# Shaping a minibinder against arsenite methyltransferase

The binder covers a surface of helices and loops on arsenite methyltransferase from the Parcubacteria group. This surface includes the very start of the target chain and mixes aromatic, polar and charged side chains.

Target sequence: MFTDPQKNIEALGLAPGMHVADLGAGSGFYVLEAAKRVGDSGRVYAVDVQKDLLQKIKNRAGLEHLFNIEVIWGNVEKIGGTKLKEGSMDLVIASNILFQVEAKNDFIGEAKRILKPKGRVFLIDWSDSFGGMGPAKEAVVLPKDARRLFEAGGFVFEREIKAGDHHYGLVFKKI

Starting binder, 73 residues: NPTEELKRYLKEYMKKYKDLFKYYSDDDDDDDDDVYNILGISPDVDLTDDLIDDLVDDASDEQLKRLFNFFFR

The predicted pose of the binder on its target:
Amino acid sequence: MFTDPQKNIEALGLAPGMHVADLGAGSGFYVLEAAKRVGDSGRVYAVDVQKDLLQKIKNRAGLEHLFNIEVIWGNVEKIGGTKLKEGSMDLVIASNILFQVEAKNDFIGEAKRILKPKGRVFLIDWSDSFGGMGPAKEAVVLPKDARRLFEAGGFVFEREIKAGDHHYGLVFKKI
Amino acid sequence: NPTEELKRYLKEYMKKYKDLFKYYSDDDDDDDDDVYNILGISPDVDLTDDLIDDLVDDASDEQLKRLFNFFFR
Repeated sequence: MFTDPQKNIEALGLAPGMHVADLGAGSGFYVLEAAKRVGDSGRVYAVDVQKDLLQKIKNRAGLEHLFNIEVIWGNVEKIGGTKLKEGSMDLVIASNILFQVEAKNDFIGEAKRILKPKGRVFLIDWSDSFGGMGPAKEAVVLPKDARRLFEAGGFVFEREIKAGDHHYGLVFKKI
Repeated sequence: NPTEELKRYLKEYMKKYKDLFKYYSDDDDDDDDDVYNILGISPDVDLTDDLIDDLVDDASDEQLKRLFNFFFR
């Protein structure tokens, strides 16, 4: 089975009322699923550099009657670039983004900055290049390298999640 | 075969999310990243599961790449 945002979000066990940031929200499939799980008492923040993608997320949220989503035009590769308040998020979702960012340490530092104490990162990324349809082979960030980066950035590896074909899922907890 | 694997995944995603495609295809300009424009079909077409299978099976490599980017960008 290919990666499925609905199944991956279900595996996280989100609670009503959680505040969740999706860093590099893209097409917004994780944003929409997270918004359903955290409910009206929670909130999901979709952060991306591409304004057109954020507008599409907003339109789709309206179609699905999800009113707990905020879109933020921000740079996830820069400390403070999400425009989110320090220590405000229960969970950061990083889906298919780690392989793309050049400033990986700043990306991880920004995720850490916005997380509450004991907050978590859910990292989903490519385990291979999928015949060139996914990342270039040299851009793939293997699970062991992702662990090294996040652990150096002040996180503890918690568990692995089966994220579907050509993907891996890792959960990290802020120290 | 990456192409046949990709076709299976695209069919699965299109069937799961087809009810939202009409709203993504609001065409007040030359937006070529919506599903209807990528596949060269009218937004008035009813995207049944059988039609999705046919459209994906017959799609060119370029159309498959654009559909992939639409879903996974």

Every structure and binding outcome here is computed, and nothing has been measured. Each variant is compared with the parent, meaning the best design so far. Residues belong to the binder unless marked as the target's.

## Valine for Pro2, methionine for Phe72

Do valine in place of Pro2 and methionine in place of Phe72 help or harm binding? They are predicted to help.

In helix 1, position 2 shifts from target Gly131 to target Phe130. In helix 4, Phe72 lies against target Phe2, whereas the flexible methionine reaches target Thr3 and Trp126, and its backbone hydrogen-bonds to target Asn96. Either change could be responsible, and both are carried forward.

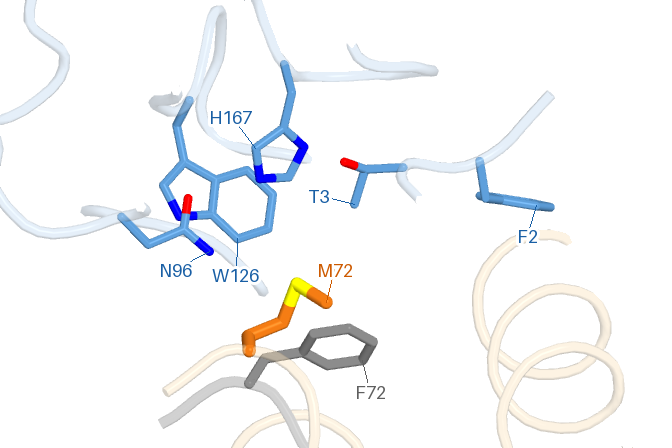
Methionine (orange) in place of Phe72 (gray), with target Phe2, Thr3, Asn96 and Trp126 in blue. Dashes in these pictures mark polar contacts in a single prediction; some don't hold up in repeat predictions, and the text doesn't count them.

## Tryptophan for Leu20, proline for Ser25

Might a variant with tryptophan in place of Leu20 and proline in place of Ser25 bind more poorly? No, it is expected to bind better.

In helix 1, tryptophan keeps leucine's contacts with target Phe29, Leu32, Arg60 and Glu64, adds target Gly28, and hydrogen-bonds to the backbone of target Ser27. Position 25 has no lasting contact either way, though proline may stiffen its loop. Both changes join the parent.

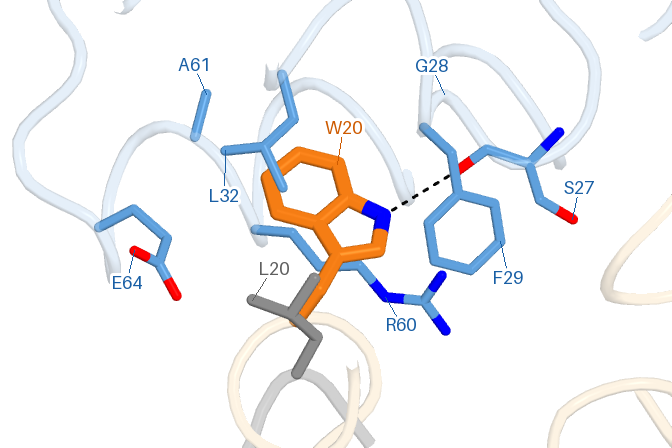
Tryptophan in place of Leu20, with target Ser27, Phe29, Leu32 and Arg60.

## Leucines for Tyr9 and Tyr13

Imagine leucine in place of both Tyr9 and Tyr13: how would affinity compare? Predicted affinity is far lower.

Along helix 1, position 9 still meets target Phe2, but position 13 loses its hydrogen bond to the backbone of target Thr3 and now only grazes that residue. This loss may matter, although the two changes cannot be separated. The parent stays.

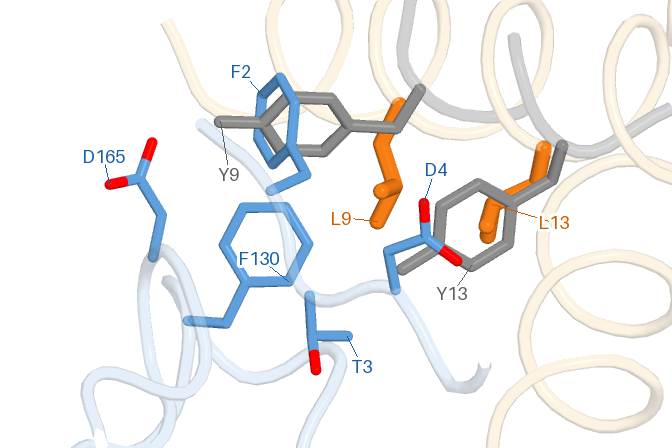
Leucines in place of Tyr9 and Tyr13, with target Phe2, Thr3 and Asp4.

## Histidine for Tyr17, serine for Arg73

Is it true that histidine in place of Tyr17 and serine in place of Arg73 would cost binding? Yes, the computed loss is large.

Tyr17, in helix 1, rests on target Pro5 and Phe29 and hydrogen-bonds to target Asp4 and Gln6; the smaller histidine merely brushes target Asp4. At the binder's tip, serine still bonds to target Ser27 but lacks arginine's reach to target Gly26 and Leu53. Both losses may contribute, and neither change is kept.

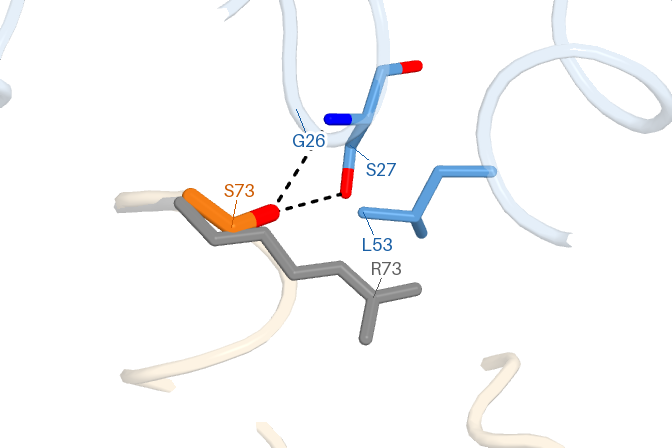
Serine in place of Arg73, with target Gly26, Ser27 and Leu53.

## Asparagine for Tyr9

What does asparagine in place of Tyr9 do to recognition of the target? Modelled recognition improves.

Tyrosine simply leans on target Phe2. Asparagine keeps that contact, hydrogen-bonds to the same residue's backbone and touches target Met1, as Glu12 and Tyr13 now do too. A compact, neutral amide seems to suit the start of the target chain. This variant becomes the parent.

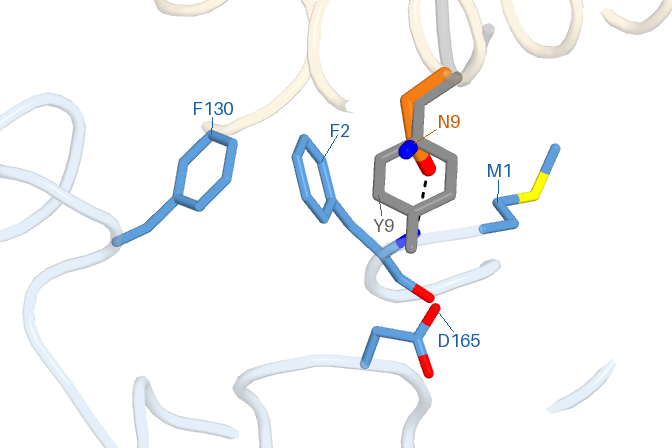
Asparagine in place of Tyr9, with target Met1 and Phe2.

## Glutamine for Tyr13

Would glutamine in place of Tyr13 compromise the binder's hold? Probably not; the predicted hold is about the same.

Glutamine gives up some packing but still touches target Met1, and it hydrogen-bonds to the backbone of target Phe2 and Thr3. The ring appears dispensable when backbone bonding survives. The parent keeps tyrosine.

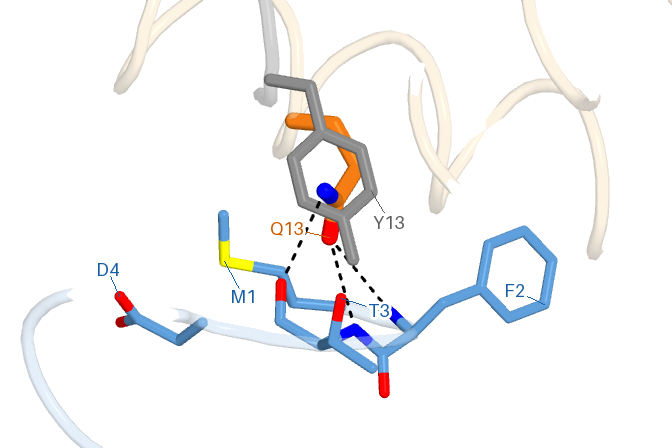
Glutamine in place of Tyr13, with target Met1, Phe2 and Thr3.

## Leucine for Glu5, glutamate for Lys16

Do leucine in place of Glu5 and glutamate in place of Lys16 help or harm? They harm predicted binding.

In helix 1, leucine escapes the like charge of target Asp165 but loses contact with target Phe2 and a hydrogen bond to target His166. Glu16 replaces a salt bridge to target Asp4 with likely repulsion, and the bond to target Gln6 disappears. Either change could do the damage, and both are dropped.

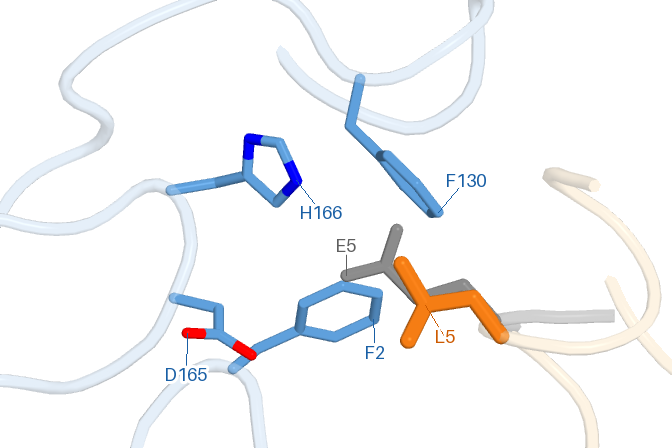
Leucine in place of Glu5, with target Phe2, Phe130, Asp165 and His166.

## Aspartate for Tyr13, tryptophan for Lys65

Might aspartate in place of Tyr13 and tryptophan in place of Lys65 weaken binding? Yes, poorer binding is expected.

The short aspartate retains only target Met1, losing the bond to target Thr3 that tyrosine and glutamine both make. Position 65, in helix 4, meets target Met133 either way. This points toward position 13 without proving it, and the parent stands.

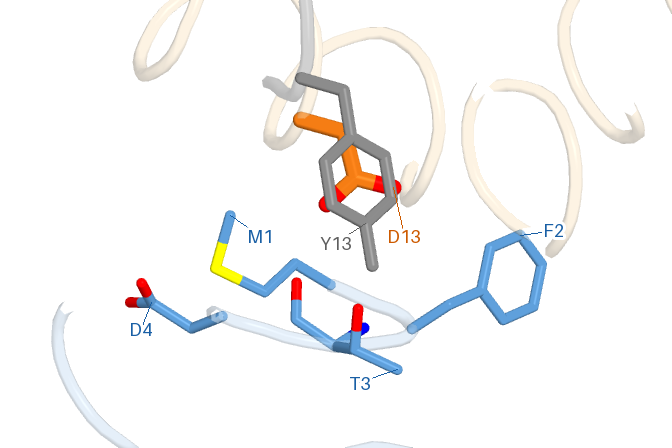
Aspartate in place of Tyr13, with target Met1, Phe2, Thr3 and Asp4.

## Serine for Asp19, glutamine for Asp27

Picture serine in place of Asp19 and glutamine in place of Asp27: where would affinity stand? Computed affinity is roughly unchanged.

Asp19, in helix 1, only skims target Glu64, and the loop residue Asp27 skims target Lys56 and Asn59. Neither replacement makes a lasting contact, so little seems to be at stake. Neither is adopted.

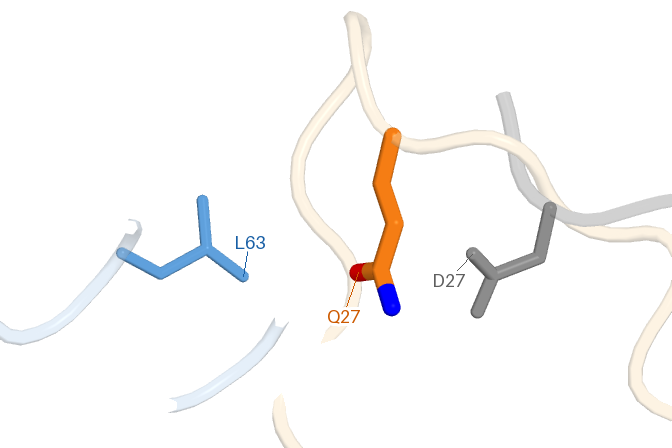
Glutamine in place of Asp27, with target Leu63 and the parent overlaid on the new pose.

## Aspartate for Asn9, glutamine for Asp27

Is it true that aspartate in place of Asn9 and glutamine in place of Asp27 would cost binding? It is, by prediction.

Aspartate keeps asparagine's contacts with target Met1 and Phe2, hydrogen bond included, while Gln27 has no steady partner. These contacts do not explain the loss, though the new charge at position 9 is a suspect. The parent is retained.

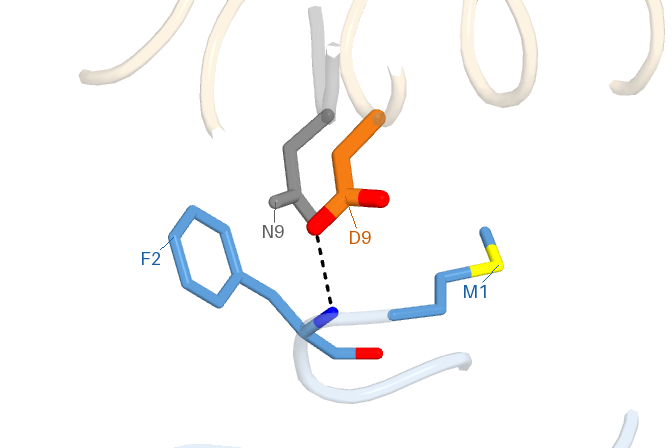
Aspartate in place of Asn9, with target Met1 and Phe2.

## Threonine for Phe68

How does threonine in place of Phe68 affect recognition? Modelled recognition suffers greatly.

From helix 4, phenylalanine nestles among target Phe2, Trp126, Phe130, Met133 and Gly134. The small, polar threonine reaches only target Trp126, probably leaving this hydrophobic pocket underfilled. Phe68 stays.

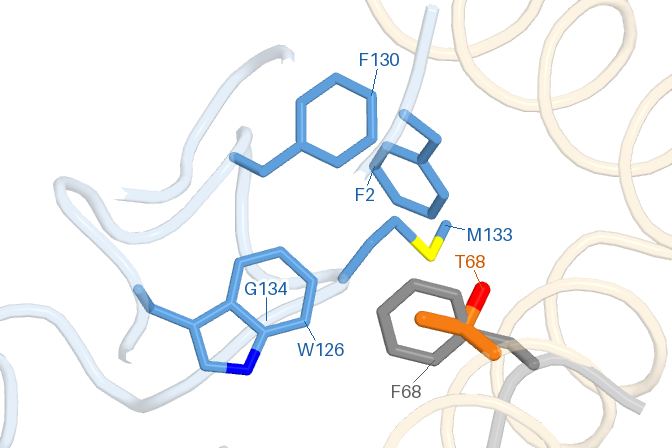
Threonine in place of Phe68, with target Phe2, Trp126, Phe130 and Met133.

## Valine for Phe68

Would valine in place of Phe68 compromise the hold? Yes, a weaker hold is predicted.

Valine also reaches only target Trp126. Its penalty is milder than threonine's, perhaps because a methyl group suits these greasy surroundings better than a hydroxyl. Size appears to matter as well, and the parent keeps its ring.

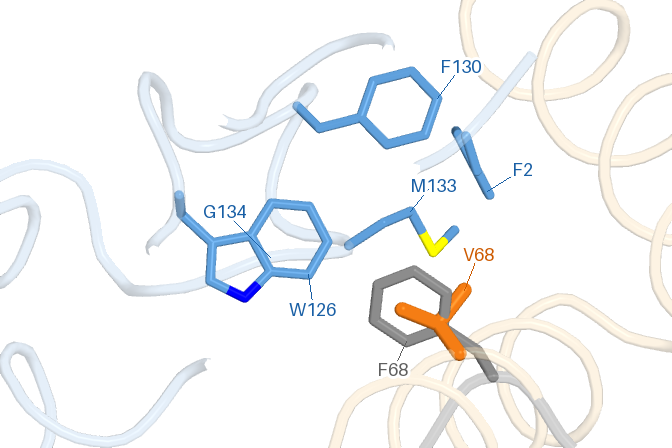
Valine in place of Phe68, with target Phe2, Trp126, Phe130 and Met133.

## Glutamine for Asp27

Does glutamine in place of Asp27, on its own, help or harm? Neither, according to the prediction.

Faint contacts with target Lys56 and Asn59 become faint contacts with target Asn59 and Leu63. The change is not kept, but it suggests that Asp9 causes the loss when the two are paired.

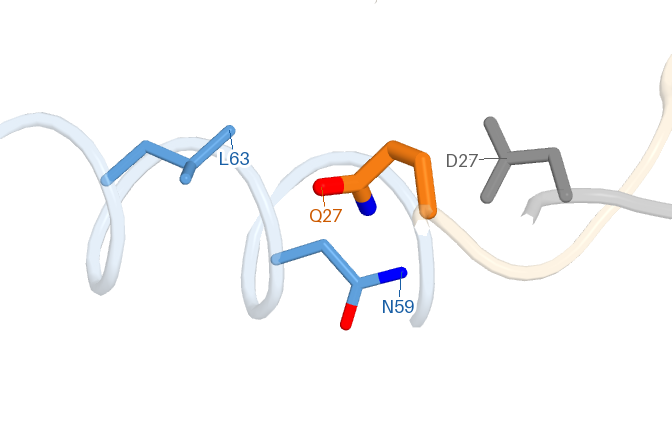
Glutamine in place of Asp27, with target Asn59 and Leu63 and the parent overlaid on the new pose.

## Methionine for Trp20, threonine for Val45

Might methionine in place of Trp20 and threonine in place of Val45 give poorer binding? No, better binding is expected.

Methionine lets go of target Ser27 and Gly28 but stays against target Phe29 and Leu32, and its backbone hydrogen-bonds to target Arg60. Fit may count for more than bulk here. Position 45, in a loop, has no steady contact before or after, yet could act indirectly. Both changes are carried forward.

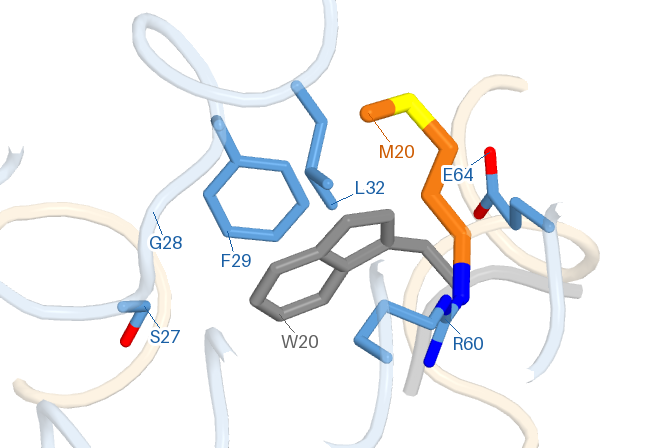
Methionine in place of Trp20, with target Phe29, Leu32 and Arg60.

## Leucine for Tyr24

Imagine leucine in place of Tyr24: how would affinity compare? Predicted affinity is comparable.

In the parent this loop tyrosine has no stable contact, and leucine only grazes target Arg60, so the position seems peripheral. Tyrosine remains.

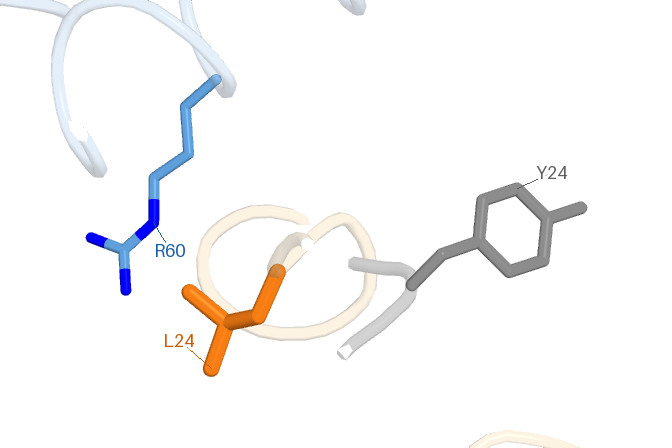
Leucine in place of Tyr24, with target Arg60 and the parent overlaid on the new pose.

## What this target wants

The best design carries Val2, Asn9, Met20, Pro25, Thr45 and Met72. It is predicted to bind far better than the start, with a confidently modelled interface.

Final sequence: NVTEELKRNLKEYMKKYKDMFKYYPDDDDDDDDDVYNILGISPDTDLTDDLIDDLVDDASDEQLKRLFNFFMR

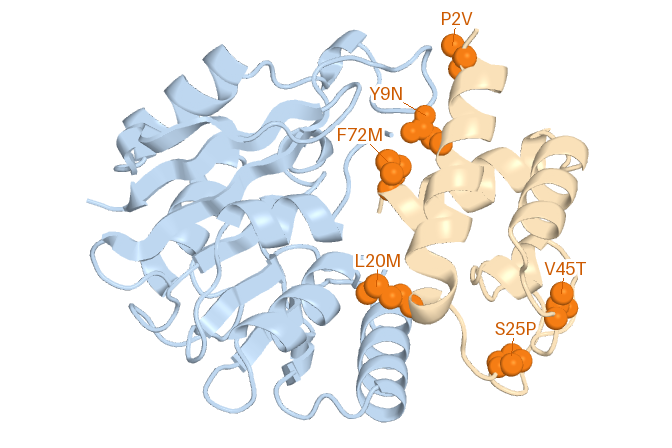
The final complex, with the target pale blue, the binder pale orange and the changed side chains as orange spheres.

The predictions favor an interface carried by helices 1 and 4. The clearest preferences are a large hydrophobic ring at position 68, beside target Trp126 and Phe130, and a small, neutral hydrogen-bonding side chain at position 9. At position 13, either tyrosine or glutamine reaches the backbone of target Thr3.

Paired changes support, less directly, methionines at positions 20 and 72, Tyr17 against target Phe29, a positive Lys16 beside target Asp4, Glu5 near target His166, and the long Arg73. Loop positions 24 and 27 tolerate the changes tried. The predictions argue against shrinking position 68 and, more tentatively, against acidic side chains at positions 9, 13 and 16.